# Side-chain changes in a minibinder against a bacterial DUF1499 domain-containing protein

The target was a bacterial DUF1499 domain-containing protein, modelled with this sequence: MNAPRTRSLLIASLSLITAACAGTRPAQVGIQQAGLAACPSSPNCVSSDSSDSAHRVAPFVLNSPPAKAWKTVRAVVAALPDTQVVAASASRLHAESTSEIFGFVDDLELQLRPSQGLIAVRSASRLGYGDMGVNRRRVEELRAALIARGVVR

The starting design was a 64-residue minibinder: QYITPEEIAFARQRFKVDYDYYKSQIKNSKKGSPERIYLEAQLKELEKQMKAFKKKLKKQKAAQ

Backbone model:
Amino acid sequence: MNAPRTRSLLIASLSLITAACAGTRPAQVGIQQAGLAACPSSPNCVSSDSSDSAHRVAPFVLNSPPAKAWKTVRAVVAALPDTQVVAASASRLHAESTSEIFGFVDDLELQLRPSQGLIAVRSASRLGYGDMGVNRRRVEELRAALIARGVVR
Amino acid sequence: QYITPEEIAFARQRFKVDYDYYKSQIKNSKKGSPERIYLEAQLKELEKQMKAFKKKLKKQKAAQ
């Protein structure tokens, strides 16, 4: 199912609507919930917000001004093989990586955290239990690409 | 598109692990629960992908 125009456009429109609605409060509690979703017990998920070693990966540590790094991150993620950006904002990026052979979809999610000097990352499979290390490998390959461009260290 | 022997081995291992996982989780879940309904839907989707993969392999063998 590769009809990105409808879902990507709807997500972007909804984000603008929620930002324009006065329901957004100063975010003391929402900021505490700003972490990426927790990994399930299955090993097909890695996250820089996880505390246990089975799911843990290092966050990307910024090596340039946050907005500049973020622009580069969005470009690099959009260029990854078999990968499509499905939602993006000033601080969030969601991409889907689809295996042509199997049809499985993995979700790659990034969150820019300027006050911590880092980008949080999560990569997880939607279906199944095991991933043969694919999600961790995706994160580390992305890290290497961003290091090569000087925006993370 | 040619599927290499390494990709076939990877797919078979991944499908087996995932299938056994869902069967076990369903067996251990409460009948009629939202958890079981979700797990059964995931297994059904996995079975569709297993079937599609087998069809791709059959087409590849027939073309060789």

All structures and outcomes were computed rather than measured, with each effect judged by comparing predicted interfaces.

## Trial 1: R14→S and Q49→M

In the binder's first helix, R14 lay against target F104 and D131 and hydrogen-bonded to S125 and the G130 backbone. Q49, in its second helix, only grazed target F102, G103, F104 and L127. With serine and methionine in their places, the variant ranked worse, and the starting sequence remained the working design. The model could not place the variant reliably. Serine probably lacked the reach for arginine's bonds, although neither change was tested alone.

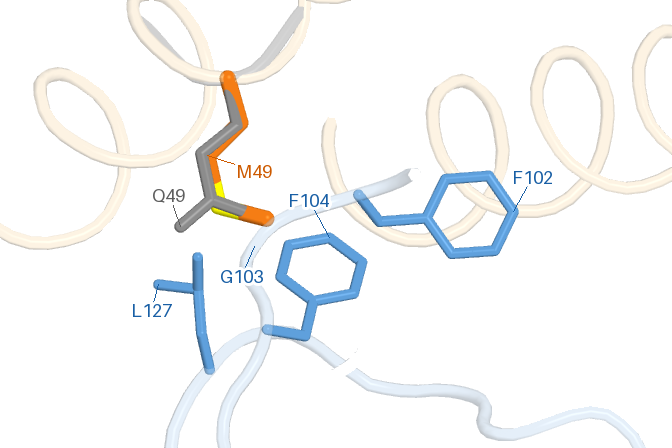
Binder change Q49→M, with the old side chain in gray, the new one in orange, and target F102, G103, F104 and L127 in blue. Only one of the repeated predictions is pictured each time, with dashes for its possible hydrogen bonds; the text goes by what most predictions agree on, which may be fewer bonds.

## Trial 2: E7→Y

Tyrosine replaced E7, a first-helix residue that brushed target I101 and F102. Computed binding went down, and no dependable complex emerged. An aromatic ring might seem suited to such hydrophobic neighbours, and the faint original contacts did not explain the loss.

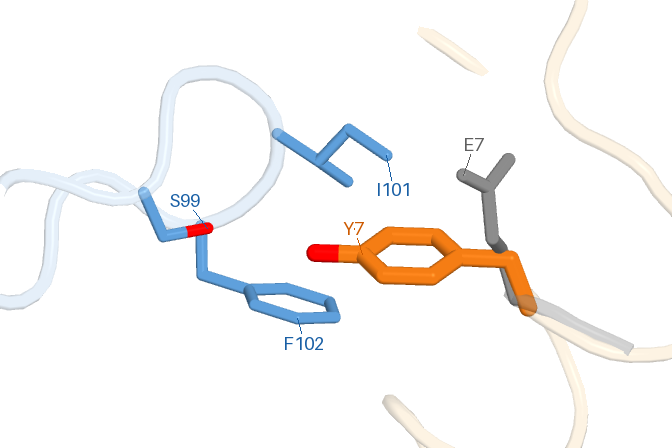
Binder change E7→Y beside target S99, I101 and F102.

## Trial 3: E7→R and Q13→F

The same lightly engaged glutamate became arginine, while binder Q13, which rested on target M132, became phenylalanine. The result was a predicted loss, with the binder's position left uncertain. Either the charge reversal or the bulkier ring could have been responsible.

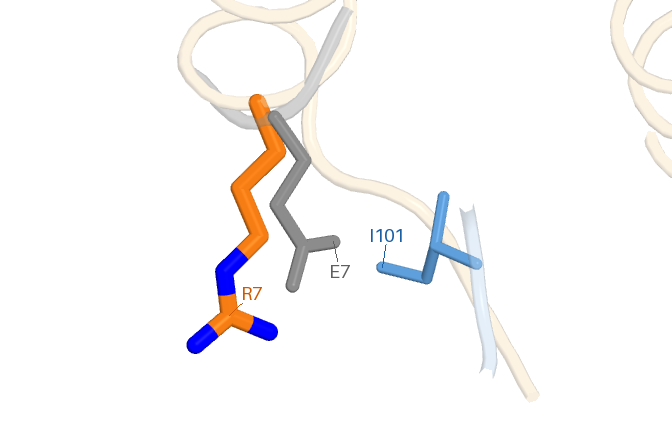
Binder change E7→R near target I101.

## Trial 4: F15→L and Q42→I

This trial altered both helices. Binder F15 touched target F104, while binder Q42 met target L127 and hydrogen-bonded to the R126 backbone. By the model, the variant was less likely to bind. Its contacts could not be assigned with confidence, but leucine removed an aromatic face and isoleucine offered no side-chain hydrogen bond, so both were plausible causes.

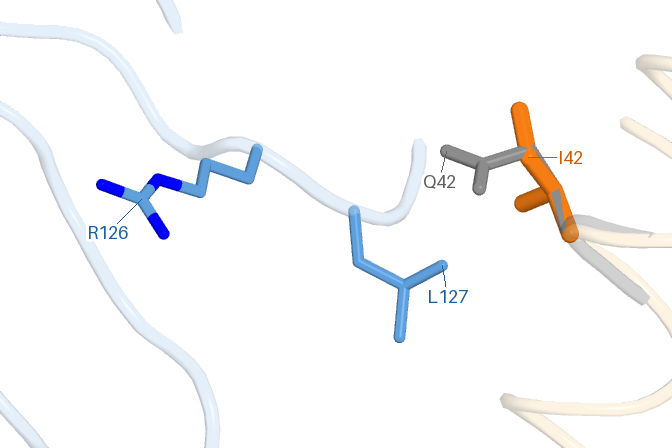
Binder change Q42→I with target R126 and L127.

## Trial 5: F10→Y and L46→V

Binder F10, lying against target F102 and M132, gained a hydroxyl, and L46, which met target L127 from the second helix, was shortened. The pair ranked worse and gave no trustworthy arrangement of the chains. A polar group may have suited the nonpolar patch poorly, or valine may have fallen short of L127.

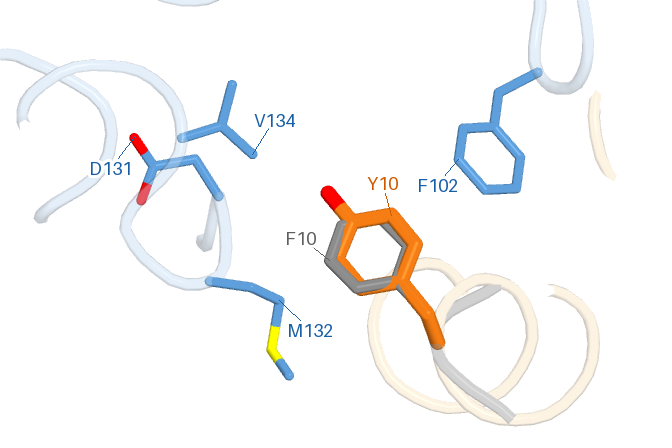
Binder change F10→Y among target F102, D131, M132 and V134.

## Trial 6: Y22→L

Y22, in the binder's first helix, leaned on target L127 and G128 and hydrogen-bonded to the G128 backbone. Leucine in its place sent computed binding sharply down, leaving no reliable placement. Tyrosine probably mattered because it combined a broad packing surface with a hydroxyl able to reach the target's main chain, whereas leucine supplied only a shorter hydrocarbon group.

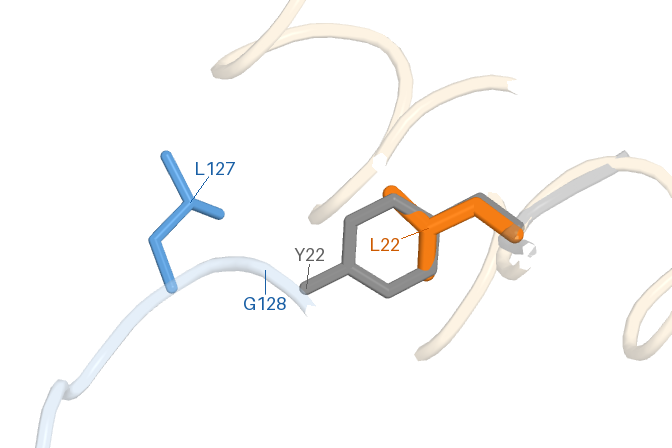
Binder change Y22→L beside target L127 and G128.

## Trial 7: Q49→F

Phenylalanine replaced binder Q49, which had only skimmed target F102, G103, F104 and L127. The ranking hardly moved, and the change was not kept. The ring settled against target G103, F104 and L127, but binder Q42 lost its hydrogen bond to the target's R126 backbone. Added packing may have been offset by that loss.

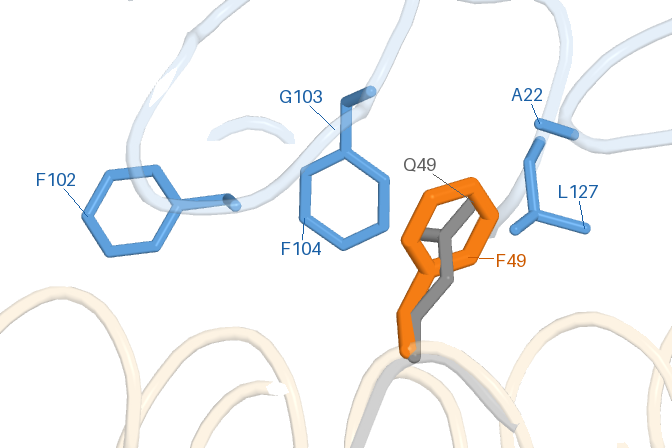
Binder change Q49→F with target A22, F102, G103, F104 and L127.

## Trial 8: K31→E

K31 sat in a binder loop and made no lasting contact with the target. Reversing its charge left computed binding about level, so the working design kept lysine. Glutamate found no steady partner either, which suggested that charge here mattered little to the interface.

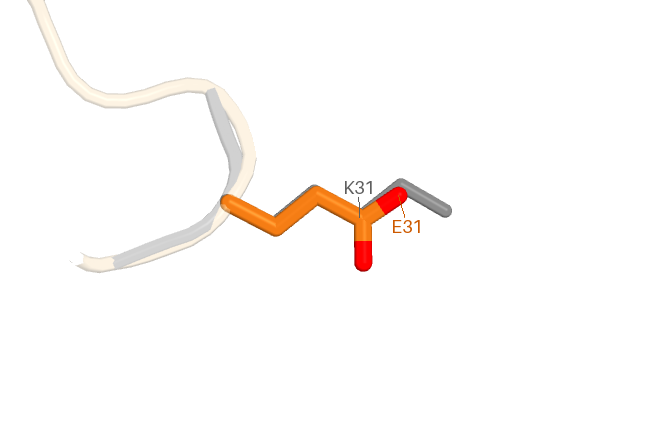
Binder change K31→E, with no target residue near enough to be drawn.

## Trial 9: R14→L

Leucine replaced the binder arginine that touched target F104 and D131 and bonded to S125 and the G130 backbone. This brought a predicted loss. L14 lay against target G130, D131 and M132 without those hydrogen bonds. Binder D18 shifted its packing from target G128 to Y129, while binder F15 and Y22 lost contact with target F104 and L127, respectively. Arginine's long, polar side chain apparently helped to seat the whole helix.

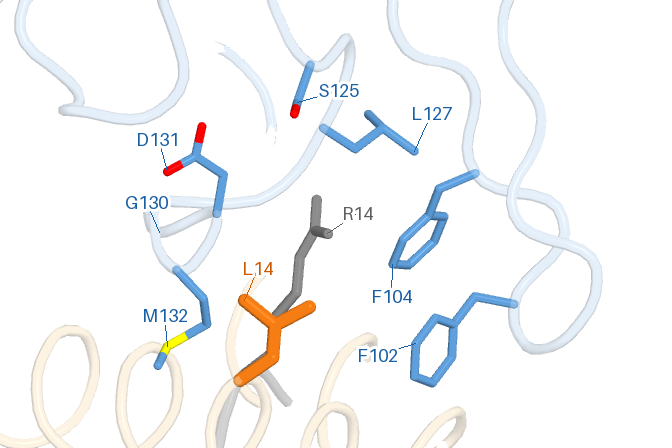
Binder change R14→L amid target residues including F104, S125, G130, D131 and M132.

## Trial 10: F10→Q and E45→I

Binder F10 had covered target F102 and M132, and E45, in the second helix, had flanked target L127. With glutamine and isoleucine substituted, the design ranked worse. Q10 scarcely reached M132, and I45 only brushed L127. Binder Y22 and L46 also came away from L127, and binder Q42 lost its bond to target R126. The interface seemed to have loosened broadly, though the two changes could not be separated.

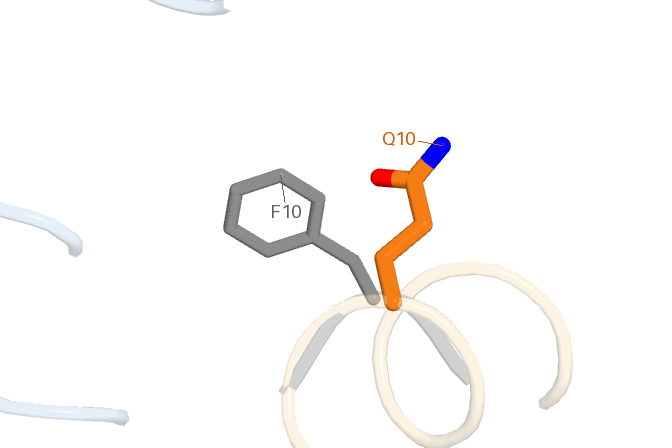
Close-up of binder change F10→Q.

## Trial 11: Y22→T and F53→I

Two binder aromatics became β-branched residues: Y22, which engaged target L127 and G128, and second-helix F53, which rested on target I101 and F102. The model judged this variant far less likely to bind and could not position it with confidence. Given trial 6, losing the tyrosine might have sufficed, so the cost of I53 remained unknown.

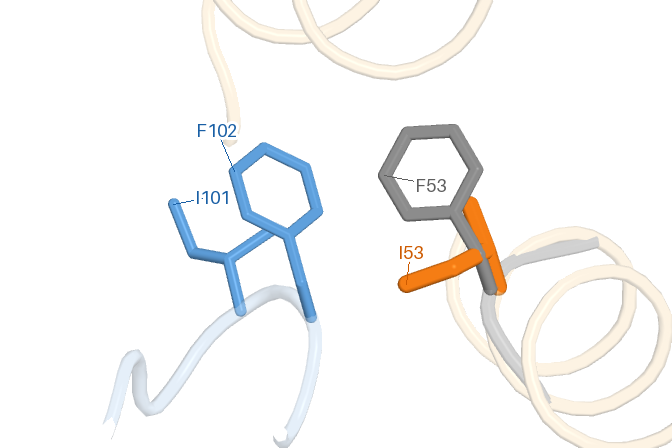
Binder change F53→I beside target I101 and F102.

## Trial 12: Q49→L

Binder Q49, in marginal contact with target F102, G103, F104 and L127, was next changed to leucine. Computed binding went up substantially, and the variant became the working design. L49 nestled against target G103, F104 and L127. Phenylalanine had reached the same residues, but leucine did so with no contact lost elsewhere. Its smaller, branched side chain probably fitted this hydrophobic patch more comfortably than the ring.

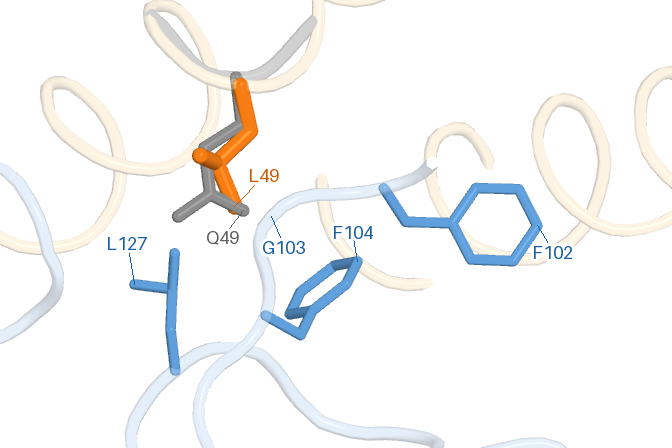
Binder change Q49→L with target F102, G103, F104 and L127.

## Trial 13: D18→N and E45→K

In the first helix, binder D18 touched target G128 and hydrogen-bonded to the backbone of Y129 and G130, while binder E45 lay along target L127. Replacing both acids gave a predicted gain, and both changes were carried forward. N18 and K45 kept those contacts, although binder R14 and K56 lost hydrogen bonds to the backbone of target G130 and I101, respectively. The contacts therefore did not explain the gain. A less negative binder may have suited a surface bearing target D131, but neither change could be credited individually.

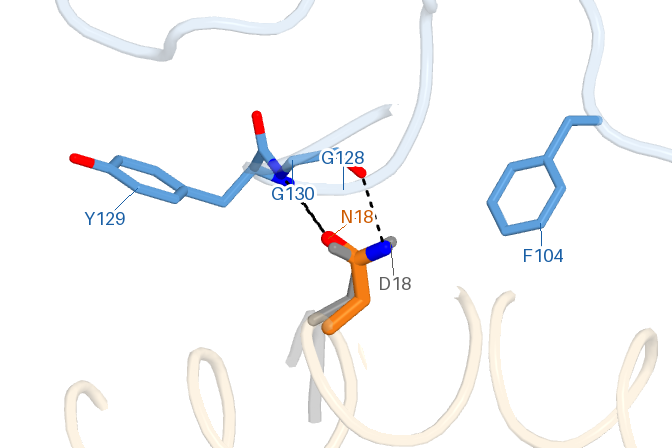
Binder change D18→N near target F104, G128, Y129 and G130.

## Trial 14: F15→Y

Binder F15, by then touching target F102 as well as F104, became tyrosine. The variant ranked about the same and was not adopted. Y15 preserved the packing and added a hydrogen bond to the target's F102 backbone. That bond may only have repaid the cost of taking the hydroxyl out of water.

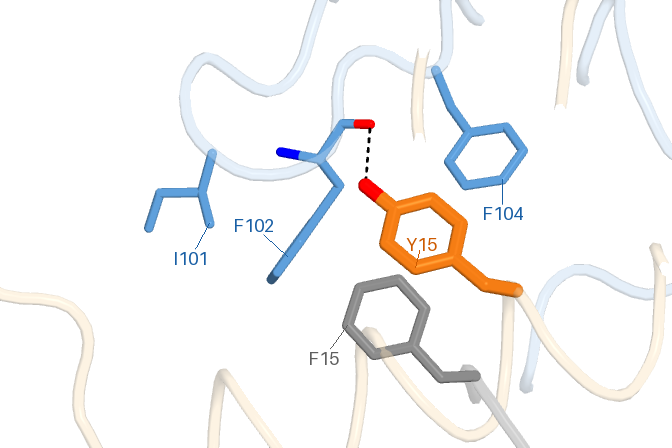
Binder change F15→Y beside target I101, F102 and F104.

## Trial 15: Q42→W

Tryptophan replaced binder Q42, which in the working design rested against target L127. A large predicted loss followed. W42 touched both R126 and L127 of the target, but binder I3, near the N-terminus, lost contact with target I101. The bulky indole may have tilted the binder, adding local contact at the expense of overall fit.

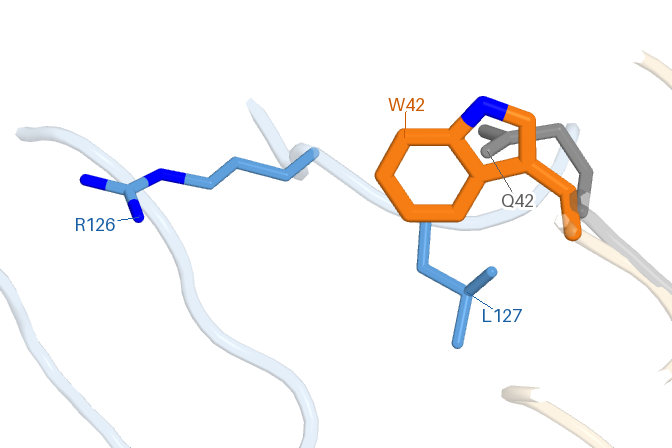
Binder change Q42→W with target R126 and L127.

## Trial 16: A11→S and L49→H

More polar residues replaced first-helix A11, which abutted target F102, and binder L49, which sat against target G103, F104 and L127. This variant ranked far worse. S11 only grazed target I101 and F102, and H49 retained G103 and F104 but lost L127. Giving up leucine's hydrophobic fit was a likely cause in view of trial 12, although serine may have contributed.

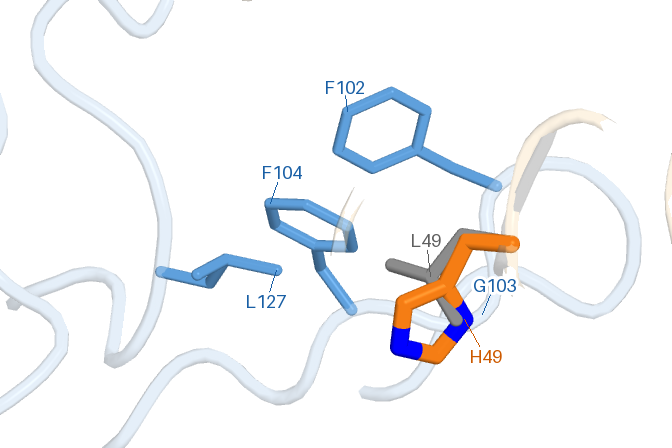
Binder change L49→H among target F102, G103, F104 and L127.

## Trial 17: A11→G

Binder A11, in contact with target F102, was reduced to glycine. By the model, the design became more likely to bind, and G11 entered the working design. It made only faint contact with F102, while binder K56 regained its hydrogen bond to the target's I101 backbone. Glycine usually destabilizes helices, but removing the methyl group may have let this target loop settle better against the binder.

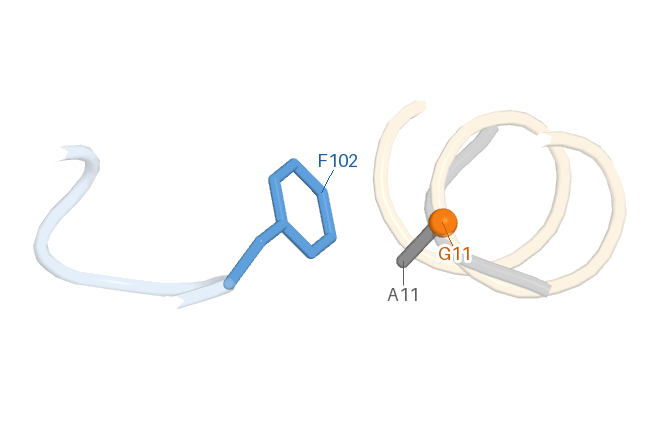
Binder change A11→G next to target F102.

## Trial 18: Q13→V

Valine took the place of binder Q13, which lay against target M132. There was no appreciable predicted gain or loss, and glutamine stayed. V13 also touched M132, suggesting that this contact needed some side-chain surface but not the amide.

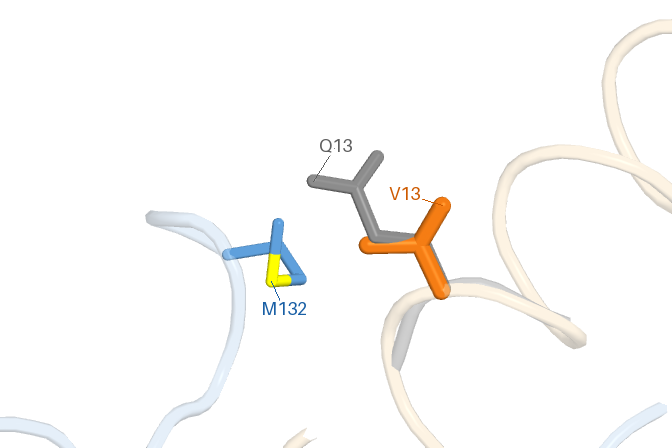
Binder change Q13→V next to target M132.

## Trial 19: Y21→E and Y22→L

Adjacent binder tyrosines were changed together. Y21 had rested on target Y129, and Y22 had met target L127 and G128 while bonding to the G128 backbone. Computed binding fell steeply. E21 still touched Y129, but L22 had no stable contact with the target. As in trial 6, leucine apparently could not stand in for Y22; the separate effect of E21 was unresolved.

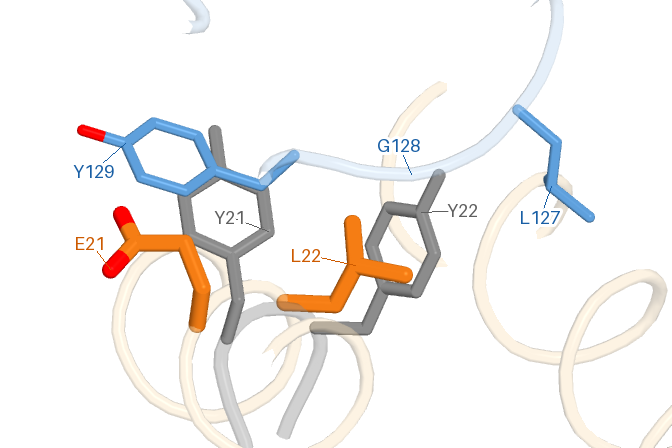
Binder changes Y21→E and Y22→L with target L127, G128 and Y129.

## The design with A11→G, D18→N, E45→K and Q49→L

The best design overall ranked far better than the start and had a confidently predicted interface. Its sequence was: QYITPEEIAFGRQRFKVNYDYYKSQIKNSKKGSPERIYLEAQLKKLEKLMKAFKKKLKKQKAAQ

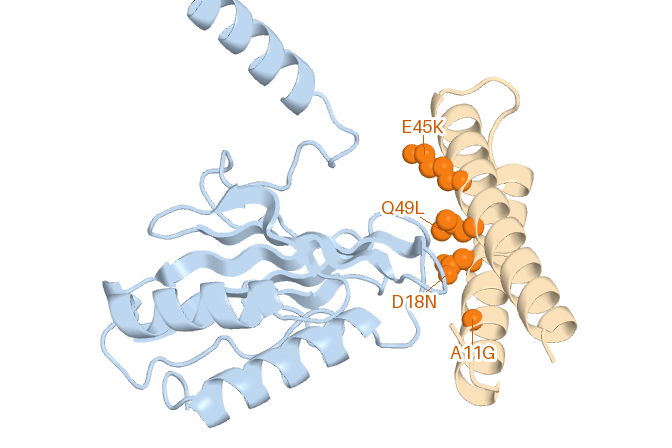
The whole final complex, with the target in pale blue, the binder in pale orange and the side chains that differ from the start as orange spheres.

The predictions favored a binder that covered the target's hydrophobic I101, F102, F104, L127 and M132 while hydrogen-bonding to the loop backbone from G128 to G130. On the binder's first helix, this meant tyrosine at 22, a short hydrogen-bonding residue at 18, and arginine at 14 reaching target S125. Aromatics at 10, 15 and 21 supplied packing, and glycine was preferred to alanine at 11. On the second helix, the clearest preference was for a medium-sized aliphatic residue, leucine, at 49. Around it, binder Q42, K45 and L46 lined target L127, binder F53 covered target I101 and F102, and binder K56 bonded to the backbone of target E100 and I101. N18 and K45 were supported only as a pair.

The predictions argued against replacing binder Y22 or R14, and against tryptophan at 42 or tyrosine at 7. More polar residues in place of F10 or L49 were also disfavored, though only in combined changes. Valine at 13, tyrosine at 15 and glutamate at 31 were tolerated without benefit. Extra contacts alone did not ensure better computed binding; the model appeared to favor side chains that fitted their own site without displacing the rest of the interface.